# Fitting a nanobody to an HPr helix and its neighbouring loops

A patch of exposed leucine and methionine offers a binder plenty to cover but little to fix its orientation. Here the patch lies on a short helix, bordered by loops that mix small residues with polar and charged ones, in an HPr family phosphocarrier protein from Alphaproteobacteria. All structures and outcomes are computed rather than measured, and changes in binding reflect how a model judges each variant's interface.

Target: MAAVTIQTGALGIKKKVLVTNARGLHARAAAKVVKLSEQFQCDITVRHGDQSASGKSMLDLLMLAATPGSEIEIEAHGADAVNAVDALAALVTRKFDEE

Starting nanobody: QVQLVESGGGLVQAGGSLRLSCAASGSIFGFYIMGWYRQAPGKQRELVATIDSGGSTSYADSVKGRFTISRDNAKNTVYLQMNSLKPEDTAVYYCRHVQFDDYWIAGYWGQGTQVTVSS

Predicted structure:
Amino acid sequence: MAAVTIQTGALGIKKKVLVTNARGLHARAAAKVVKLSEQFQCDITVRHGDQSASGKSMLDLLMLAATPGSEIEIEAHGADAVNAVDALAALVTRKFDEE
Amino acid sequence: QVQLVESGGGLVQAGGSLRLSCAASGSIFGFYIMGWYRQAPGKQRELVATIDSGGSTSYADSVKGRFTISRDNAKNTVYLQMNSLKPEDTAVYYCRHVQFDDYWIAGYWGQGTQVTVSS
Repeated sequence: MAAVTIQTGALGIKKKVLVTNARGLHARAAAKVVKLSEQFQCDITVRHGDQSASGKSMLDLLMLAATPGSEIEIEAHGADAVNAVDALAALVTRKFDEE
Repeated sequence: QVQLVESGGGLVQAGGSLRLSCAASGSIFGFYIMGWYRQAPGKQRELVATIDSGGSTSYADSVKGRFTISRDNAKNTVYLQMNSLKPEDTAVYYCRHVQFDDYWIAGYWGQGTQVTVSS
């Protein structure tokens, strides 16, 4: 997780990912997102439709109500942004380690 | 399977008050968070206030001290008391209900109720 600070501007990194686990972004999945997000020194935003949520807020993530089949977008700004987006997208892609 | 009906919107002069209601019906189970969002013309929908099944509340900074969210558990109804209204509070206000457990999540929206604050 060592981020190189060569690119320290306001450049945001975005990645779209499909929620494919059977239960969606429910309480345990949201908790895993928060725990992983807290490892990074960047602003993390998760979007679903016209809703956005901090990746570090359990309340915000639950309010997205991202069910199976939802497309979400992970965006990060800051020193660890690339690592954060990659790690979070991988977590979603491996179905939050639930299956 | 949850229906949300908002009411209480309308036209009010700046400095006035309105109380919004959101009645929830249907299959309500597990933990839940209810709240209010608002959307002004040309702007993104923003969270205004939430209340969870345990009674914990949160507020957007722009409304703290002026708005109060509350819940009547017997009626499954959430209220938003809006005091000291400003023209910038003009928006369609939407009720949101999210219910969940460790393994499941579902979210529902109301149809919205217009709040217009004239100067």

Numbering is sequential along each chain and follows no antibody scheme. At the start, the binder's Ile33, Tyr37, Arg96 and Val98 surround the target's helical Met63, while CDR3 extends to the loop around the target's His26. Every swap is in the binder, and each variant is compared with the working design, the best so far.

## 1. Position 56

Ser56 to Met changes a CDR2 residue with no lasting target contact. The swap is predicted to improve binding and enters the working design. Met56 reaches the target's Leu59, plausibly because a long nonpolar chain can cover a leucine that serine cannot. The binder's Phe31, Leu47 and Thr50 also gain helix contacts, although Arg96, Phe100 and Asp102 lose some interactions.

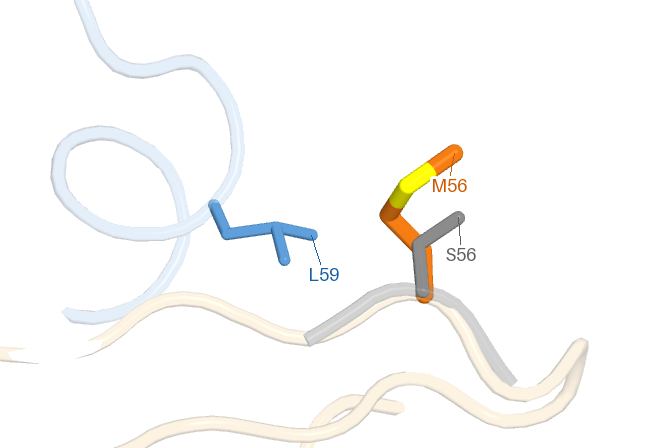
Ser56 to Met beside Leu59, with the old binder laid onto the new pose, the old side chain gray, the new one orange and target residues blue. The close-ups each come from a single predicted structure, whose polar contacts are dashed; the discussion ignores those that don't recur across predictions.

## 2. Position 105

Ile105 to Pro alters a CDR3 residue lying against the target's Gly24 and Ala65. This variant is expected to be a weaker binder and is dropped. Proline keeps Ala65 but trades Gly24 for Thr67. The binder's Trp104 meets Pro68, and its Asp102 loses a backbone hydrogen bond to Arg23. In this sequence, the shifted loop may give up more than it gains.

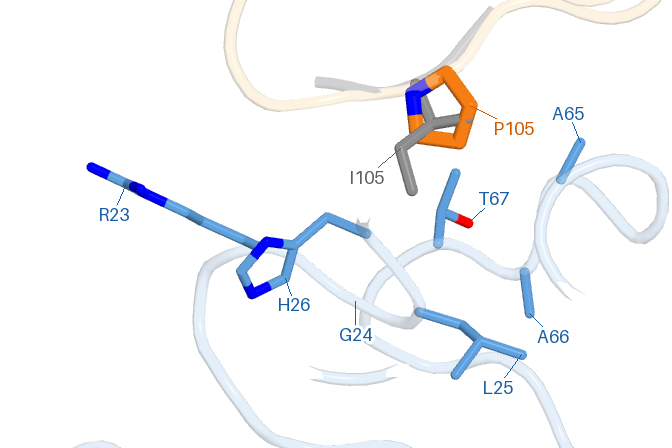
Ile105 to Pro between target residues Arg23 to His26 and Ala65 to Thr67.

## 3. Positions 29, 34 and 104

Phe29 to Ser, Met34 to Thr and Trp104 to Gly come together. Of the old residues, only Met34 grazes the target, at Met63. Predicted binding improves greatly, and all three are kept. None of the new residues holds a contact, but the binder's Tyr37 and Arg96 gain hydrogen bonds to the target's Gln51, while the helix contacts gained by Phe31, Leu47 and Thr50 lapse. The benefit seems indirect, perhaps through loop shape, and cannot be assigned to one swap.

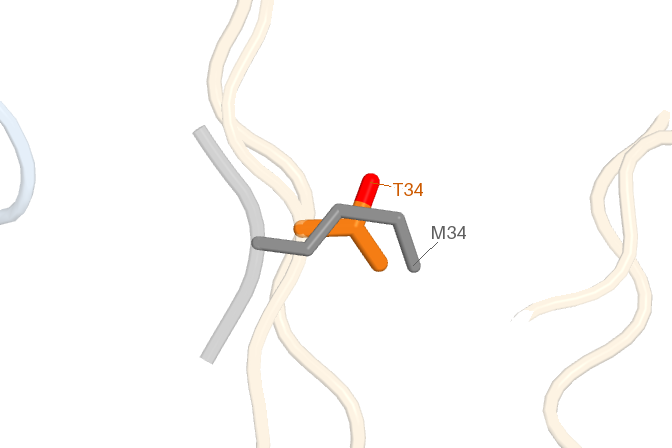
Met34 to Thr, with no target residue close enough to draw.

## 4. Positions 33, 96 and 107

The swaps are Ile33 to Thr, Arg96 to Leu and Gly107 to Ser. Ile33 covers the target's Leu59, Leu62 and Met63, Arg96 hydrogen-bonds to Gln51 and the Met63 backbone, and Gly107 brushes Ala65. A far weaker binder is expected, and the model cannot place it reliably. Lost hydrogen bonds and reduced nonpolar cover could both contribute.

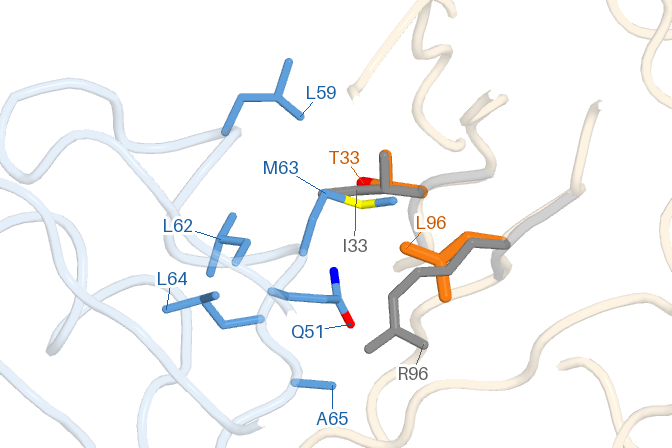
Arg96 to Leu and Ile33 to Thr, laid onto the earlier pose near target Gln51, Leu59, Leu62 and Met63.

## 5. Position 96

Arg96 to Ile alone replaces the side chain that lies against, and hydrogen-bonds to, the target's Gln51 and Met63. It is predicted to impair binding severely, leaving no dependable pose. Arginine probably suits this spot because its long stem covers methionine while its tip donates hydrogen bonds to exposed backbone at the helix end. Isoleucine lacks both the reach and the donors.

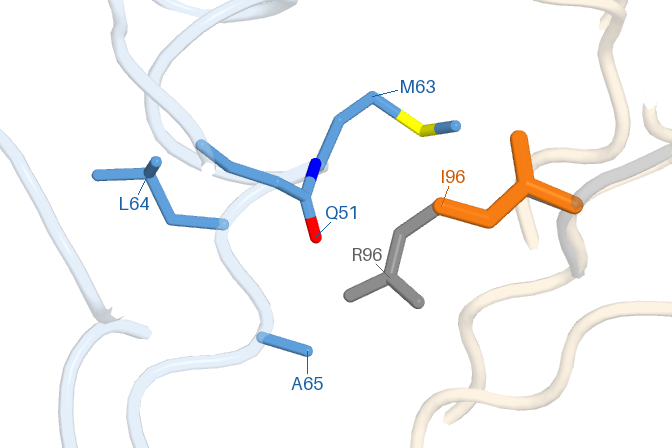
Arg96 to Ile, laid onto the earlier pose beside target Gln51, Met63, Leu64 and Ala65.

## 6. Positions 58, 96 and 100

Ser58 to Leu and Phe100 to Leu accompany Arg96 to Gln. Ser58 skims the target's Leu59, Phe100 rests against His26 and Leu62, and Arg96 engages Gln51 and Met63. Expected binding falls sharply, and the placement is uncertain. Glutamine can donate hydrogen bonds but is shorter and uncharged, so it may be a poor substitute, though the other swaps cloud the comparison.

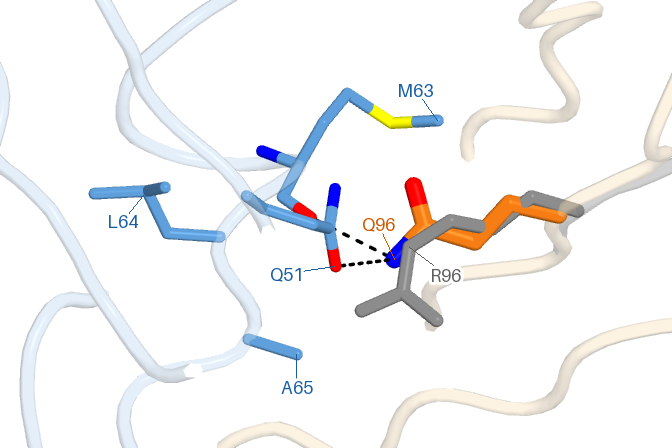
Arg96 to Gln near target Gln51, Met63, Leu64 and Ala65.

## 7. Positions 31, 52 and 104

This variant combines Phe31 to Ile, Asp52 to Leu and Gly104 to Trp. Phe31 lightly touches the target's Leu62, while the other two hold no contact. The combination is expected to bind much more weakly. Ile31 has no partner, Leu52 reaches Leu59, and Trp104 only grazes Arg23 and His26. The binder's Phe100 moves from His26 to Ala27 and its Ile105 leaves Gly24, suggesting that tryptophan's bulk may displace CDR3.

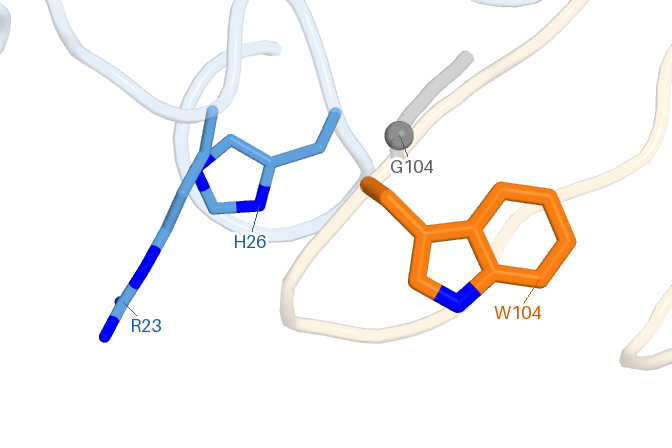
Gly104 to Trp beside target Arg23 and His26.

## 8. Position 105

Ile105 to Val shortens a side chain that now spans the target's Gly24, Leu25, His26 and Ala65. The prediction is for weaker binding. Valine sits against Ala65 and Thr67, and the binder's Arg96 gains a hydrogen bond to the Leu64 backbone. Apparently that does not make up for leaving the His26 loop here.

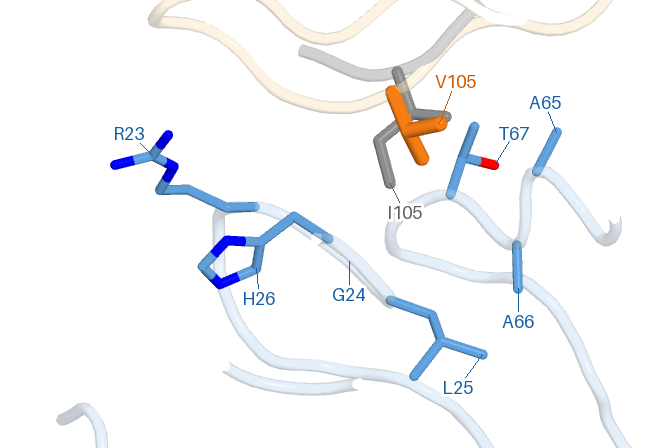
Ile105 to Val between target residues Arg23 to His26 and Ala65 to Thr67.

## 9. Positions 33, 96 and 105

Ile33 to Ala, Arg96 to Leu and Ile105 to Met change residues touching, respectively, the target's helix face, Gln51 and Met63, and both loops. Binding is predicted to suffer heavily, and no credible arrangement emerges. Losing arginine could be enough, so this says little about methionine at 105.

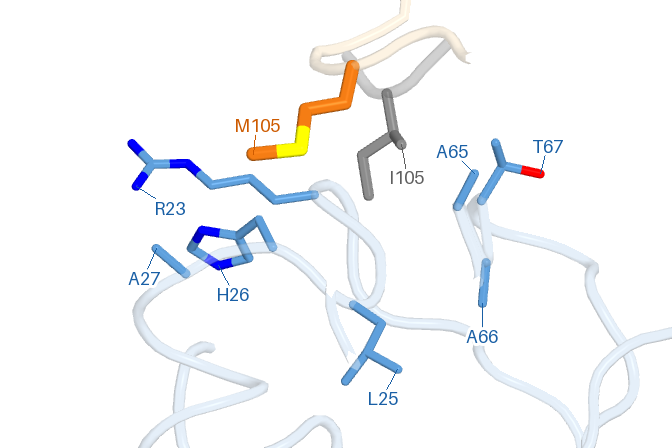
Ile105 to Met, laid onto the earlier pose near target Leu25, His26, Ala65 and Thr67.

## 10. Positions 98, 105 and 107

Val98 to Leu, Ile105 to Tyr and Gly107 to Met enlarge residues around the target's Ala65. Val98 also touches Met63, and Ile105 the His26 loop. The variant is expected to be a much weaker binder, with its position unresolved. Since Arg96 is retained, crowding near Ala65 is a reasonable guess.

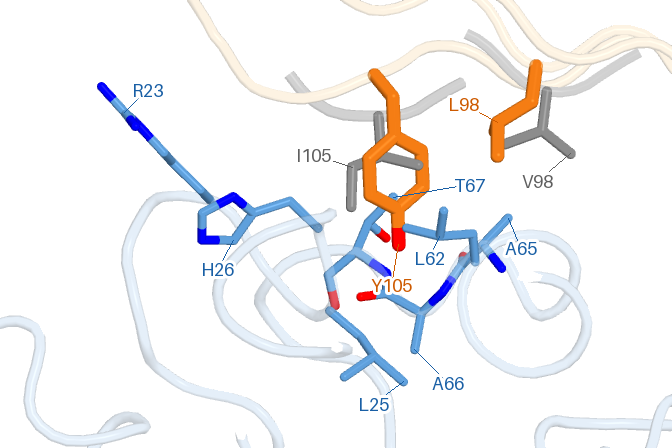
Ile105 to Tyr and Val98 to Leu near target His26, Leu62, Ala65 and Thr67.

## 11. Positions 50, 96 and 105

Thr50 to Tyr changes a neighbour of the target's Leu59, Arg96 to Thr the partner of Gln51 and Met63, and Ile105 to Ala the bridge between its loops. Together they are predicted to impair binding greatly, with no trustworthy complex. Threonine is probably too short for arginine's role, though each swap may contribute.

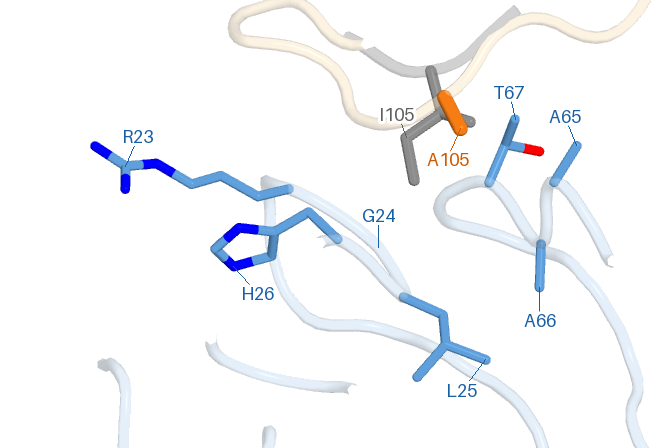
Ile105 to Ala, laid onto the earlier pose near target Gly24, Leu25, His26 and Ala65.

## 12. Positions 31, 56 and 105

Phe31 to Ile and Met56 to Ser join Ile105 to Val. Phe31 brushes the target's Leu62, Met56 currently has no stable contact, and Ile105 spans both loops. Predicted binding is far weaker. Valine again settles on Ala65 and Thr67, Ile31 and Ser56 hold no contact, and the binder's Arg96 no longer lies against Gln51. The drop exceeds that for valine alone, which the contacts do not fully explain.

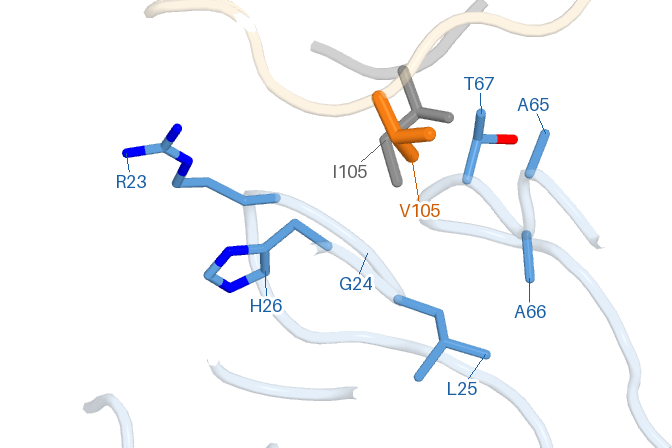
Ile105 to Val near target Gly24, Leu25, His26, Ala65 and Thr67.

## 13. Positions 31, 33 and 105

Phe31 to Ile, Ile33 to Ala and Ile105 to Ala trim side chains that meet the target's Leu62, its wider helix face and its loops, respectively. A much weaker binder is expected, and the model finds no convincing fit. Arg96 evidently cannot hold the modelled interface once this much nonpolar surface is removed.

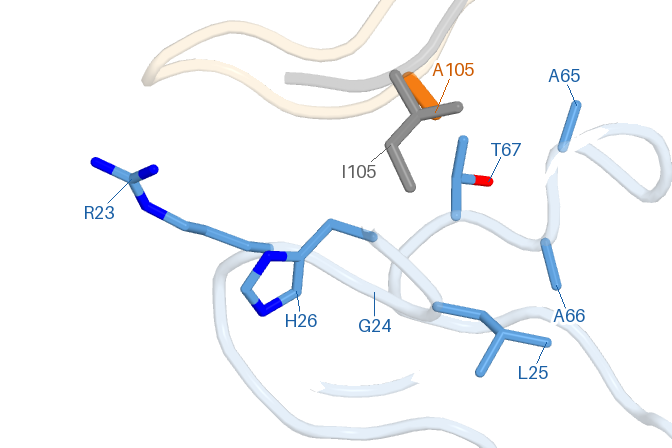
Ile105 to Ala between target residues Arg23 to His26 and Ala65 to Thr67.

## 14. Positions 31, 52 and 105

Phe31 to Ile, Asp52 to Leu and Ile105 to Pro are combined. Phe31 grazes the target's Leu62, Asp52 has no regular partner, and Ile105 touches Gly24 through His26 and Ala65. The variant is expected to be a stronger binder and becomes the working design.

Ile31 holds no contact, Leu52 covers Leu59, and Pro105 lies along Ala65, Ala66 and Thr67. The binder's Leu47 and Thr50 meet Met63, and Leu47 also meets Asp60, while the hydrogen bonds to Gln51 disappear. All three swaps appeared in variants 2 or 7, both of which had Trp104. Neighbouring Gly104 may let proline settle, but no variant isolates that effect.

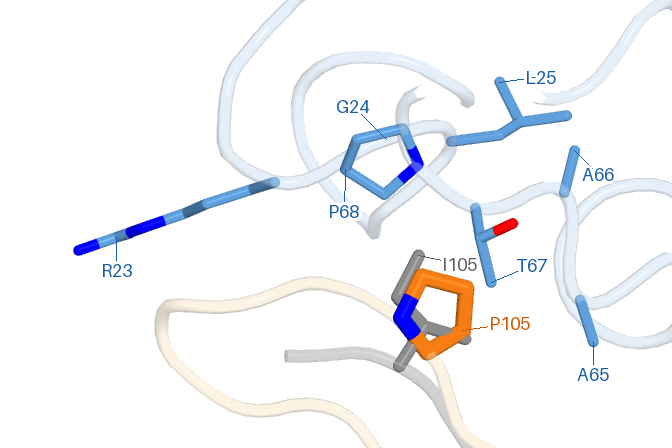
Ile105 to Pro beside target Ala65, Ala66, Thr67 and Pro68.

## 15. Positions 98, 103 and 104

The swaps are Val98 to Tyr, Tyr103 to Val and Gly104 to Glu. Val98 sits against the target's Met63 and Ala65. The other two skim Ala22 and Pro68, with Gly104 also near Arg23. They are predicted to impair binding severely, and no reliable pose remains. Tyrosine may crowd the helix end, and glutamate may restrict a turn that glycine allows.

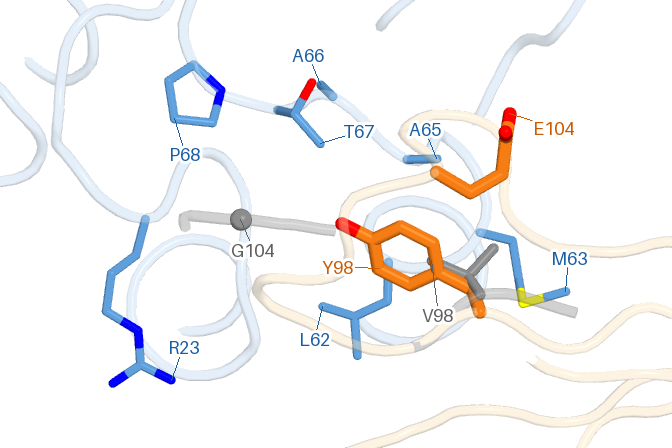
Val98 to Tyr and Gly104 to Glu near target Arg23, Met63, Ala65 and Pro68.

## 16. Positions 58, 102 and 107

Ser58 to Asp, Asp102 to Phe and Gly107 to Asn replace a contact with the target's Leu59, a salt bridge to Arg23 and a light touch on Ala65. Expected binding drops steeply. Asp58 keeps Leu59 and hydrogen-bonds to the target's Ser57, but sits near the similarly charged Asp60. Phe102 merely brushes Arg23, as Asn107 does Ala65. Added repulsion and the lost salt bridge likely outweigh renewed hydrogen bonds to Gln51.

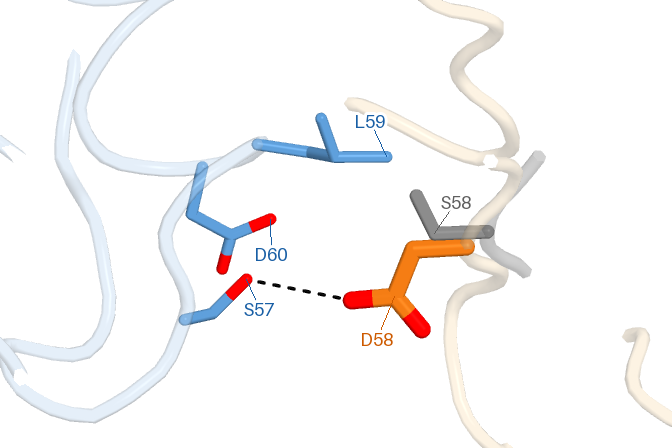
Ser58 to Asp beside target Ser57, Leu59 and Asp60.

## 17. Positions 58, 96 and 105

Ser58 to Lys, Arg96 to Ser and Pro105 to Leu come together. Ser58 touches the target's Leu59, Arg96 now hydrogen-bonds to the Met63 and Leu64 backbone, and Pro105 follows Ala65 through Thr67. This is expected to be a far weaker binder, with no clear docking position. Serine probably cannot reach that backbone, which obscures any separate effect of the other swaps.

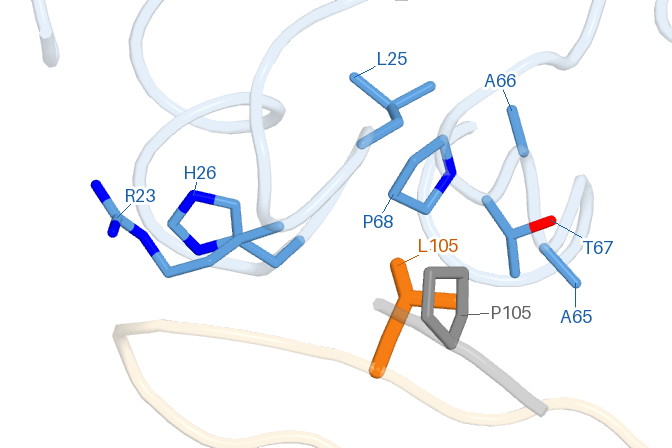
Pro105 to Leu near target His26, Ala65, Ala66 and Thr67.

## 18. Position 106

Ala106 to Val enlarges a CDR3 residue with no persistent target contact. Predicted binding is essentially unchanged, so alanine stays. Valine also finds no partner, which likely explains the indifference.

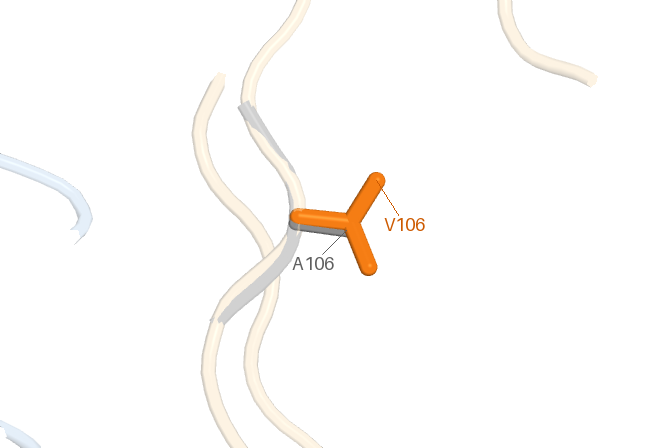
Ala106 to Val, with no target residue close enough to draw.

## 19. Positions 100, 104 and 105

Phe100 to Tyr, Gly104 to Trp and Pro105 to Trp add bulk to CDR3. Phe100 touches the target's His26 and Leu62, Gly104 skims Ala22, Arg23 and Pro68, and Pro105 lines Ala65 through Thr67. The model predicts a large loss of binding. Tyr100 gives up its packing for a hydrogen bond to Arg23, Trp104 holds no contact, and Trp105 meets His26 and Ala65. The larger rings probably disrupt the loop's close fit.

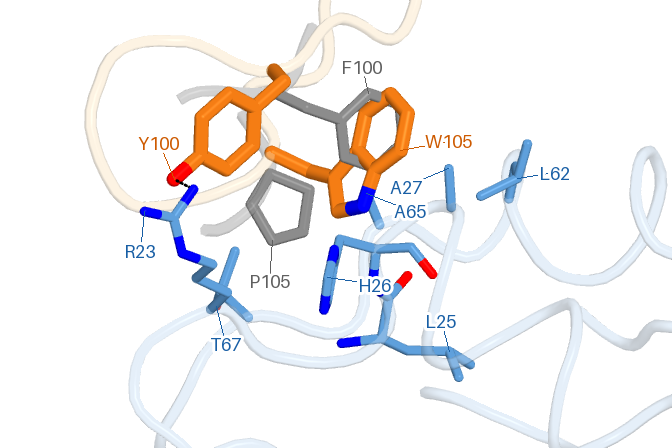
Pro105 to Trp and Phe100 to Tyr near target Arg23, His26, Leu62 and Ala65.

## The resulting design

Variant 14 is the best overall. It carries Ser29, Ile31, Thr34, Leu52, Met56, Gly104 and Pro105, has a confidently modelled interface, and is predicted to bind far more strongly than the starting nanobody.

Final sequence: QVQLVESGGGLVQAGGSLRLSCAASGSISGIYITGWYRQAPGKQRELVATILSGGMTSYADSVKGRFTISRDNAKNTVYLQMNSLKPEDTAVYYCRHVQFDDYGPAGYWGQGTQVTVSS

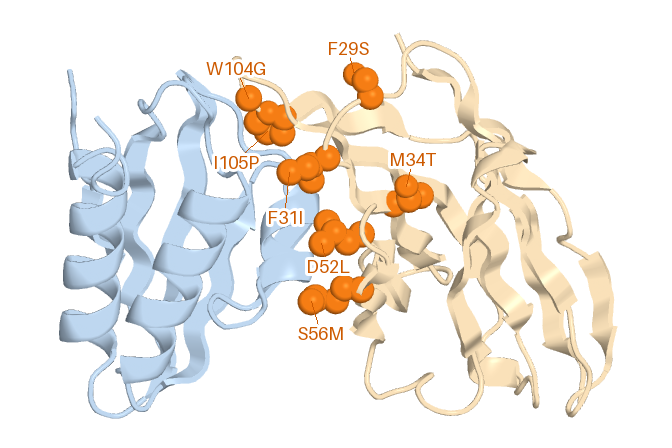
The final complex, with the target pale blue, the binder pale orange and side chains that differ from the start as orange spheres.

## What this target wants

The predictions favor broad, mostly nonpolar cover of the target's Leu59, Leu62 and Met63. The binder's Ile33 spans them, Leu52, Met56 and Ser58 border Leu59, and Tyr37, Leu47, Thr50 and Val98 surround Met63. The clearest requirement is the binder's Arg96, whose long, hydrogen-bonding side chain reaches the backbone of Met63 and Leu64. Every variant without it loses a dependable pose, whereas hydrogen bonds to the target's Gln51 appear dispensable.

Along the loops, they favor the binder's Phe100 against His26 and Leu62, its acidic Asp102 opposite Arg23, and its compact Gly104 and Pro105 beside Ala65 through Thr67. Proline's advantage appears only in combination, so it should travel with its accompanying swaps.

They disfavor shrinking binder position 33, enlarging 98, 104 or 107, placing large rings at 105, and bringing an acid near the target's Asp60. These cautions come from combined swaps and are less certain than the case for keeping Arg96.